# A nanobody at the helix and strand of a BON domain-containing protein

Target, a BON domain-containing protein (possibly a single domain of it): MVFKPQRFHDEKPVVELEHDNQESLETAVARQLAISQGIDASRISVTASGTTIFLSGSLLDEGEIDRAIEIVLAVPGVEKITHDLQVG

Starting nanobody: EVQLVESGGGVVQPGGSLRLSCAASGFSSGGPLTYWYRQAAGIERELIASIIAGGRIRYVDSVKGRFTISRDNSENTMYLQMNSLRAEDTGLYYCAAPDQINTNEYQLYWGQGTLVTVSS

Backbone model:
């Protein structure tokens, strides 16, 4: 539903309805880590810069690091991961 | 640098089978982490199967028991055997693989996709 009373399409564009309900890549990654099985993401920090995700923080073991990488790569839009994840 | 090429897509009837291949070249380093994704029209790309470091294999529930991922490291090729295909399996199938470009850094590469159409 467009709330705007303005003329929409005699002229341009300024008035596209923008879909700002699109979740940011950072938020999408953080959400997927939080809801996924196989890791405890409570001590992980996620930062996105463009299509690159940086993960930092702590996980229980090396298998959780592999799992975290798998989860993040599954999020549409992620092209690169860097991390400083520790075990312990 | 990593180049991934999918093949094996096509048109099949419900209940049919297809075997997809993903041939990789240009690896600069790295583990053989390999993923299969699919994308139906109007839907976000979905990870459906993976085989990661240590050989650990995972499937989403919608394909478990019907799809089998495997890898031939000597040929740098990954496969997805798809059996008991259904109309909802229609879509573009992509392989993707991270290349480890340094100790804690992975770059994801994608193929162009191969189309699977399940239709009677």

Residues are numbered sequentially along each chain, not by an antibody scheme. All structures and outcomes here are computed: a predicted interface, rather than an assay, decides how each design fares.

The target's site comprises a helix bearing Asp66, Arg67, Ile69, Glu70, Leu73 and Ala74, a loop with Val78 and Glu79, and a strand from Lys80 to His83. The binder's CDR3 runs alongside that loop and strand, pairing backbone to backbone, while CDR1, CDR2 and nearby framework residues face the helix. Each trial alters the running best, initially the starting nanobody, and is compared with it. Only improvements are carried forward.

## The CDR3 strand and the helix-facing loops

Trial 1 combines R58G in CDR2 with Y106K in CDR3, and the call is that predicted binding is down. The binder's Arg58 starts with a salt bridge to target Glu70, and its Tyr106 rests against target Ile69. Glycine cannot make that bridge, and lysine brings charge to a hydrophobic contact. Either could matter, but the variant has no reliable placement on the target, so these are inferences.

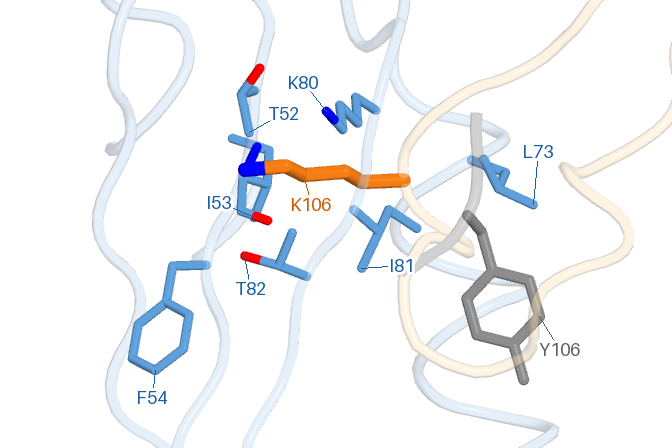
Y106K laid onto the earlier design's pose, with the old side chain gray, the new one orange and target residues, including Leu73, Lys80 and Ile81, blue. Here and below, any dashes link polar atoms that lie close in one sampled model; the discussion ignores those that don't recur across predictions.

Trial 2 makes N104T and Y106F in CDR3. In this binder, the pair reduces predicted binding. The binder's Asn104 hydrogen-bonds to the backbone of target His83, and its Tyr106 pairs with target Ile81. Both replacements are mild and could in principle preserve backbone pairing, yet the modelled complex becomes uncertain. The contacts do not explain why.

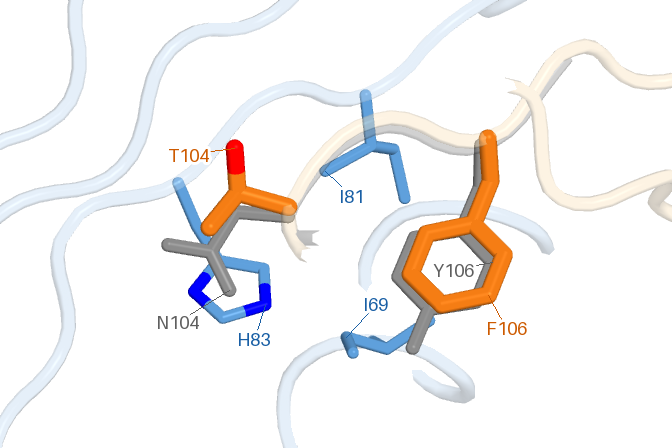
Y106F and N104T with target Ile69, Ile81 and His83.

Trial 3 tests N104E alone, and the effect on predicted binding is negative. Glutamate puts a longer, charged side chain where a neutral amide lay against target His83, and no dependable arrangement emerges. Its length or charge may suit this end of the strand poorly.

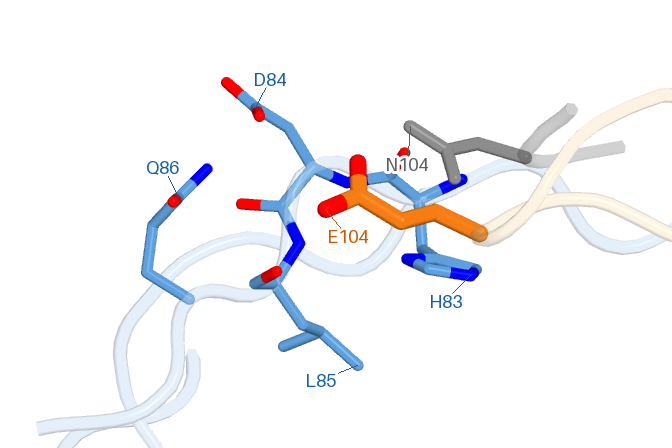
N104E laid onto the earlier pose, with target His83, Asp84, Leu85 and Gln86.

Trial 4 pairs Y35D in CDR1 with E105L in CDR3, and the model estimates diminished binding, with no settled orientation. The binder's Tyr35 lies against target Glu70 and Leu73, where aspartate would offer less surface and a repelling charge. Leucine gives up the salt bridge from binder Glu105 to target Lys80. Their shares of the loss cannot be separated.

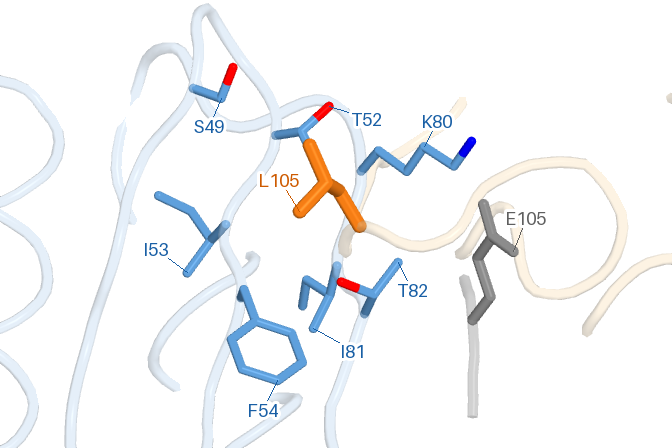
E105L laid onto the earlier pose, with target residues including Lys80, Ile81 and Thr82.

In trial 5, introduce I52R in CDR2 with E105D and you get a decline in predicted binding. The binder's Ile52 only grazes target Asp66, whereas its Glu105 lies along target Lys80 and Thr82. Arginine might seem suited to the helix's acidic residues, and aspartate keeps the negative charge, but the variant cannot be placed with confidence. Matching charges on paper is not enough here.

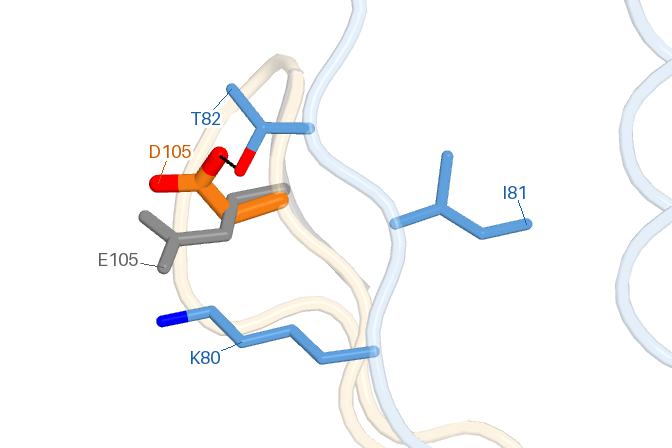
E105D with target Lys80, Ile81 and Thr82.

Trial 6 brings S50R in CDR2 together with Y106R. Here is the call: computed binding is down. The binder's small Ser50 hydrogen-bonds to target Glu70, and arginine may be too large to take its place. At 106, a charged chain replaces the ring that meets target Ile69. With the new geometry uncertain, both explanations remain open.

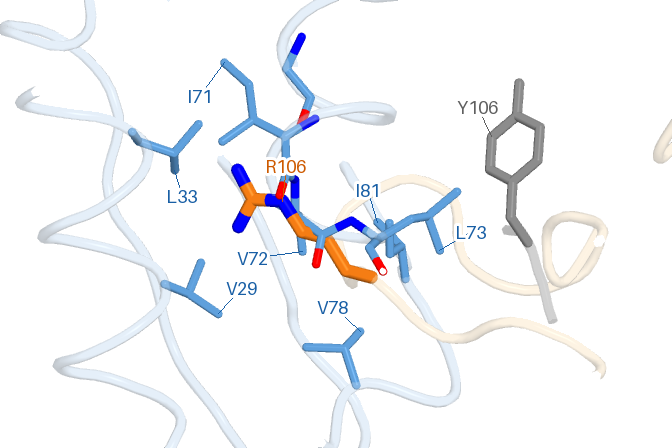
Y106R laid onto the earlier pose, with target residues including Val72, Leu73, Val78 and Ile81.

Trial 7 makes I52L and E105D, which in this binder reduce predicted binding and leave its position in doubt. The replacement near target Asp66 is much gentler than in trial 5. Suspicion therefore falls on the shared aspartate, which may reach target Lys80 less easily than glutamate, although it is never tested alone.

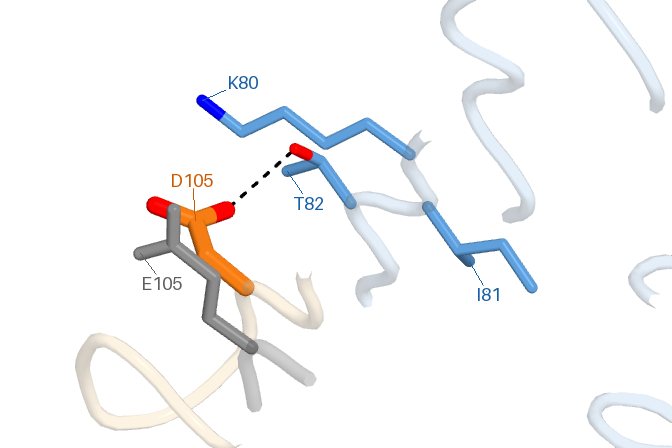
E105D beside the target's Lys80, Ile81 and Thr82.

## The flanks of the site

Trial 8 combines R58T with Q107Y in CDR3, and the effect on predicted binding is roughly neutral. The binder's Thr58 loses the bridge to target Glu70, but the binder shifts and its Arg56 takes over, inheriting the unfavorable closeness to target Arg67 too. Binder Tyr107 leans on target Lys80, where glutamine hydrogen-bonded to the backbone of Glu79. Gains and losses appear to cancel, and neither replacement is kept.

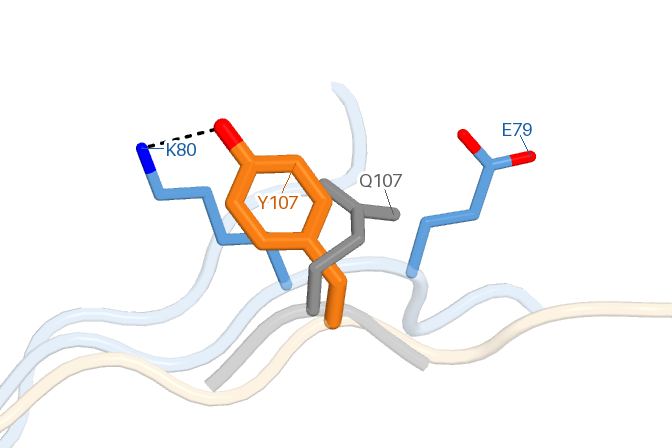
Q107Y with target Glu79 and Lys80.

Trial 9 alters both ends of the paired CDR3 segment with N104M and L108H. The model estimates diminished binding and finds no convincing complex. Methionine removes the polar amide beside target His83, while histidine is a more polar partner for target Leu73 than the binder's Leu108. Either might loosen the pairing.

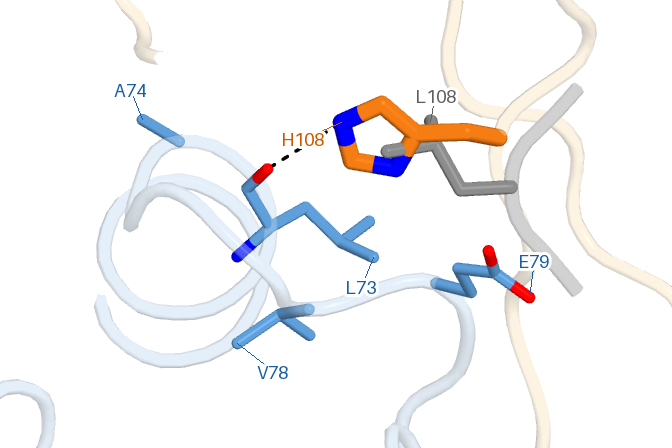
L108H with target Leu73, Ala74, Val78 and Glu79.

## The middle of the paired strand

In trial 10, introduce Y106Q alone and predicted binding declines, leaving the binder's placement unclear. Glutamine has the backbone groups needed to pair with target Ile81, but no ring to lay against Ile69. This suggests that position 106 needs hydrophobic surface as well as backbone hydrogen bonding.

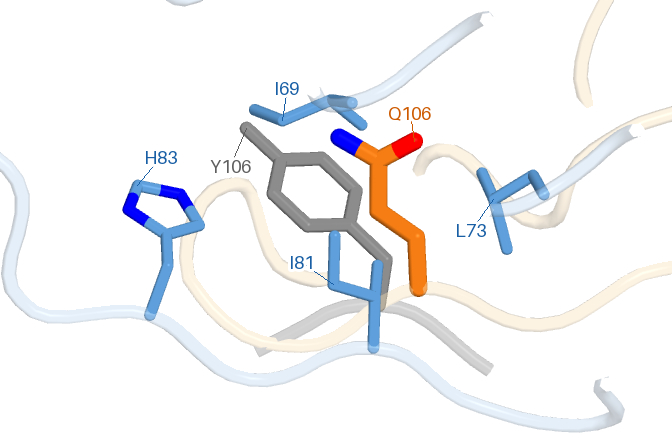
Y106Q with target Ile69, Leu73, Ile81 and His83.

Trial 11 is E105T, and the call is that predicted binding is up. Threonine gives up the salt bridge to target Lys80 but still touches that residue, and it hydrogen-bonds to target Thr82. The binder shifts: its Tyr106 gains packing against target Ile81, while its Tyr35 and Leu108 lose theirs against target Glu70 and Leu73, respectively. Threonine's branched side chain favors an extended backbone, which may support strand pairing better than the charge did. This variant becomes the running best.

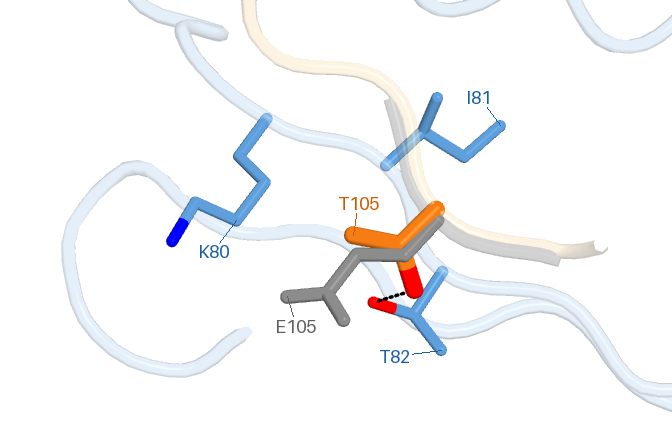
E105T with target Lys80, Ile81 and Thr82.

Trial 12 makes T105Y, which in this binder greatly reduces predicted binding. Tyrosine also has a hydroxyl, but carries it at the far end of a bulky ring, probably too distant to copy threonine's bond to target Thr82. No trustworthy arrangement results, and Thr105 stays.

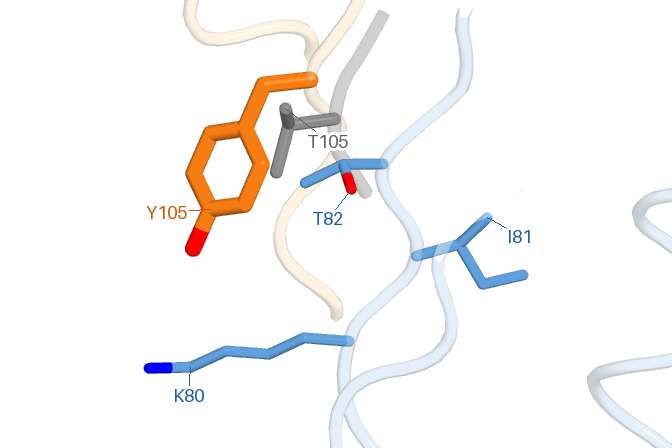
T105Y with target Lys80, Ile81 and Thr82.

Trial 13 tests Y106R by itself, and the effect on computed binding is strongly negative. The binder's Tyr106 now rests on both Ile69 and Ile81 of the target, whereas the arginine variant has no clear placement. As with lysine and glutamine, a polar, flexible side chain seems a poor match for this hydrophobic patch.

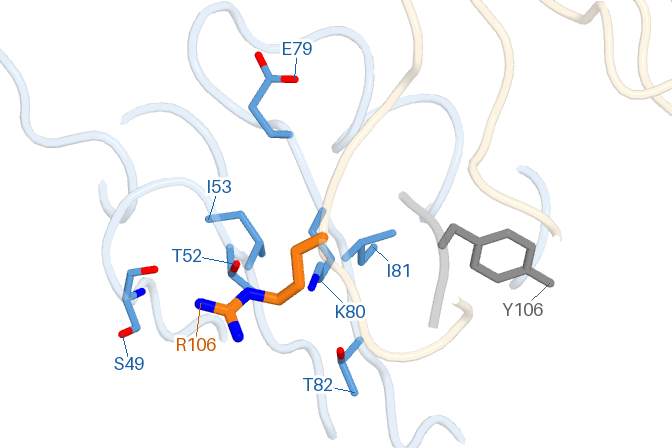
Y106R laid onto the earlier pose, with target residues including Glu79, Lys80, Ile81 and Thr82.

Trial 14 pairs S50R with T105Q, and the model estimates diminished binding, with an uncertain complex. The binder's Ser50 has no stable target contact in the running best, so any harm there may come from added bulk or charge. Glutamine can hydrogen-bond but lacks threonine's compact shape opposite target Thr82. Neither replacement is isolated.

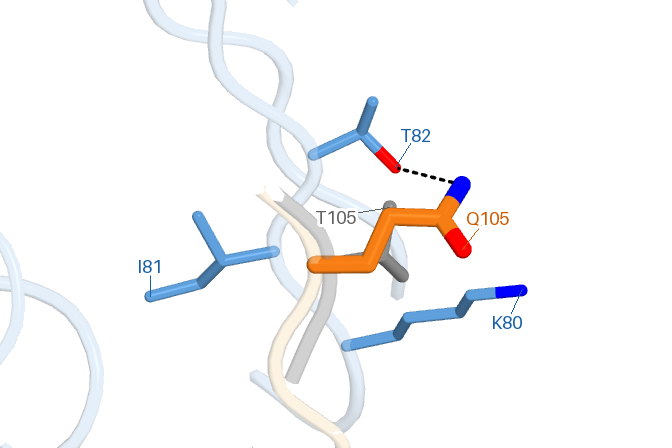
T105Q with target Lys80, Ile81 and Thr82.

## CDR2 at the helix, CDR3 at the strand

In trial 15, introduce A53F in CDR2 with Y106F and you get a large improvement in predicted binding. The binder's Ala53 had no lasting contact, whereas Phe53 spreads across target Asp66, Ile69 and Glu70, with its backbone hydrogen-bonding to Glu70. Even acidic side chains have carbon stems that a ring can cover. Binder Phe106 preserves tyrosine's contacts, so the hydroxyl appears dispensable here.

Elsewhere, binder Tyr35 gains a hydrogen bond to the backbone of target Glu70, and binder Gln107 meets target Lys80. The new contacts suggest a role for Phe53, but the gain belongs to the pair, and both enter the running best.

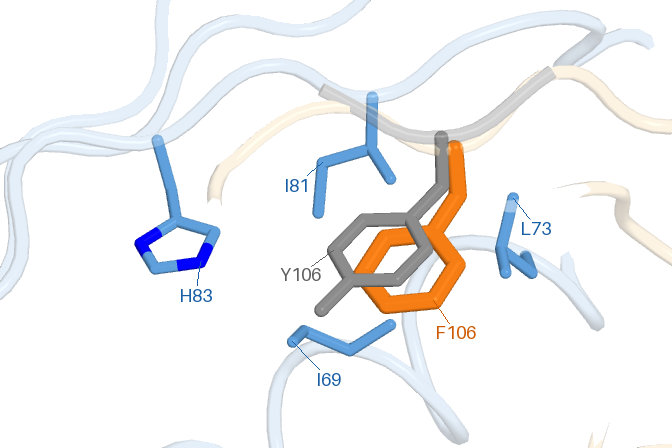
Y106F with target Ile69, Leu73, Ile81 and His83.

Trial 16 is F53W. Here is the call: predicted binding is sharply down. Tryptophan covers the same target residues, but the backbone hydrogen bond to Glu70 disappears, and binder Tyr35 loses contact with target Ala74. The larger ring may keep CDR2 from seating closely. Phe53 is retained.

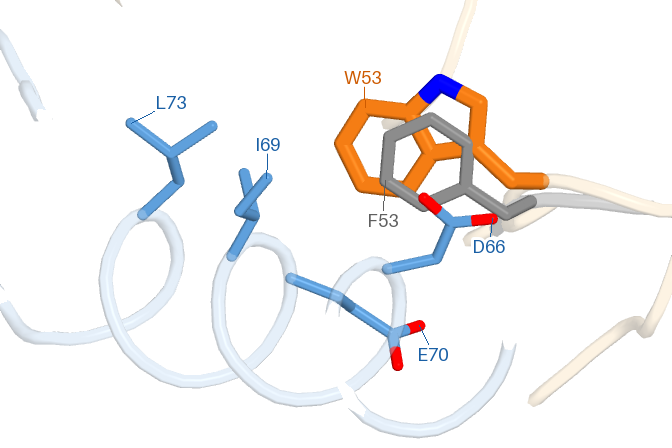
F53W with target Asp66, Ile69, Glu70 and Leu73.

Trial 17 makes F53S and L108M, which in this binder greatly reduce predicted binding. The binder's Ser53 merely brushes target Asp66. Its Met108 reaches target Leu73 but loses backbone pairing with Glu79, and binder Gln107 loses its hydrogen bond there too. Contacts erode on both sides of the site, so neither replacement takes sole blame.

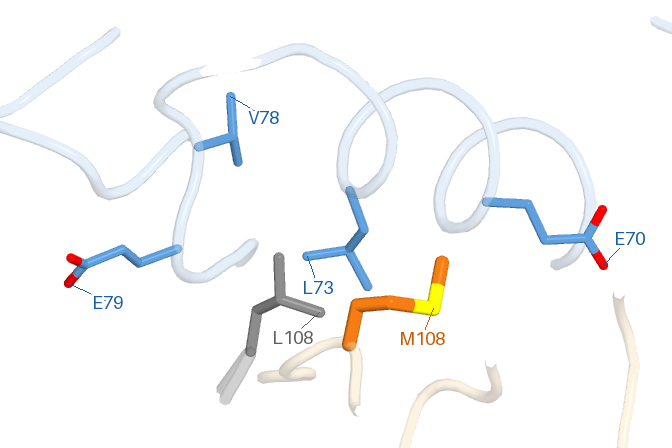
L108M with target Glu70, Leu73, Val78 and Glu79.

Trial 18 combines I52L with N104T, and the effect on predicted binding is positive. Binder Leu52 touches target Glu70 as isoleucine did. Binder Thr104 keeps the packing and backbone pairing with target His83, though not asparagine's side-chain bond. The visible gain is a salt bridge from binder Arg56 to target Glu70, perhaps allowed by a small adjustment of CDR2. Both replacements are carried forward, their separate contributions unknown.

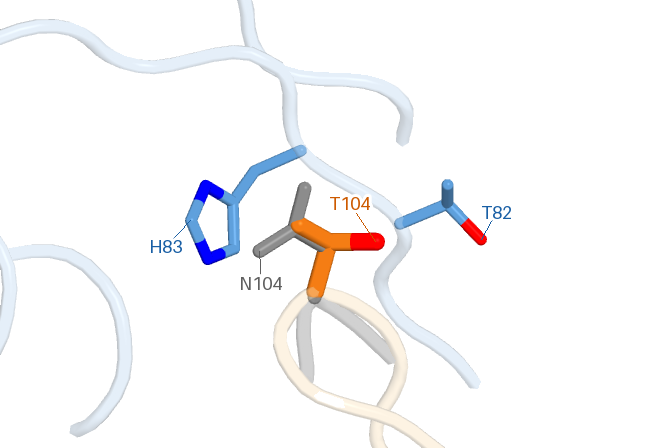
N104T with target Thr82 and His83.

## The interface as a whole

The overall best design carries I52L, A53F, N104T, E105T and Y106F. Its modelled interface is confident, and its predicted binding is far better than the starting nanobody's.

Final sequence: EVQLVESGGGVVQPGGSLRLSCAASGFSSGGPLTYWYRQAAGIERELIASILFGGRIRYVDSVKGRFTISRDNSENTMYLQMNSLRAEDTGLYYCAAPDQINTTTFQLYWGQGTLVTVSS

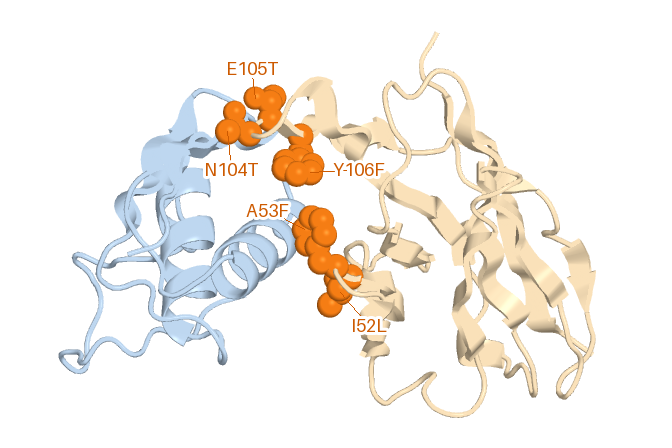
The whole final complex, with the target pale blue, the binder pale orange and side chains that differ from the start as orange spheres.

Context matters: N104T and Y106F together lower predicted binding in the starting nanobody, yet both appear in this design.

Along the strand, the predictions favor backbone pairing from binder positions 104, 106 and 108 to target His83, Ile81 and Glu79. They favor a small, neutral polar residue at 104, threonine at 105, and an aromatic ring at 106 against target Ile69, Leu73 and Ile81. The binder's Gln107 and Leu108 hold the end beside target Glu79.

On the helix, they favor phenylalanine at binder position 53. Target Glu70 is surrounded by that ring, the binder's aliphatic Leu33 and Leu52, and its positively charged Arg56, while binder Tyr35 and Pro98 cover target Leu73.

The predictions argue against charged or polar chains in place of the ring at 106, glutamate at 104, tyrosine at 105 and tryptophan at 53. Arginine at 50, serine at 53 and aspartate at 105 also look unfavorable, though only on the evidence of paired replacements. Overall, they favor intact backbone pairing and closely fitted side chains over extra bulk or charge.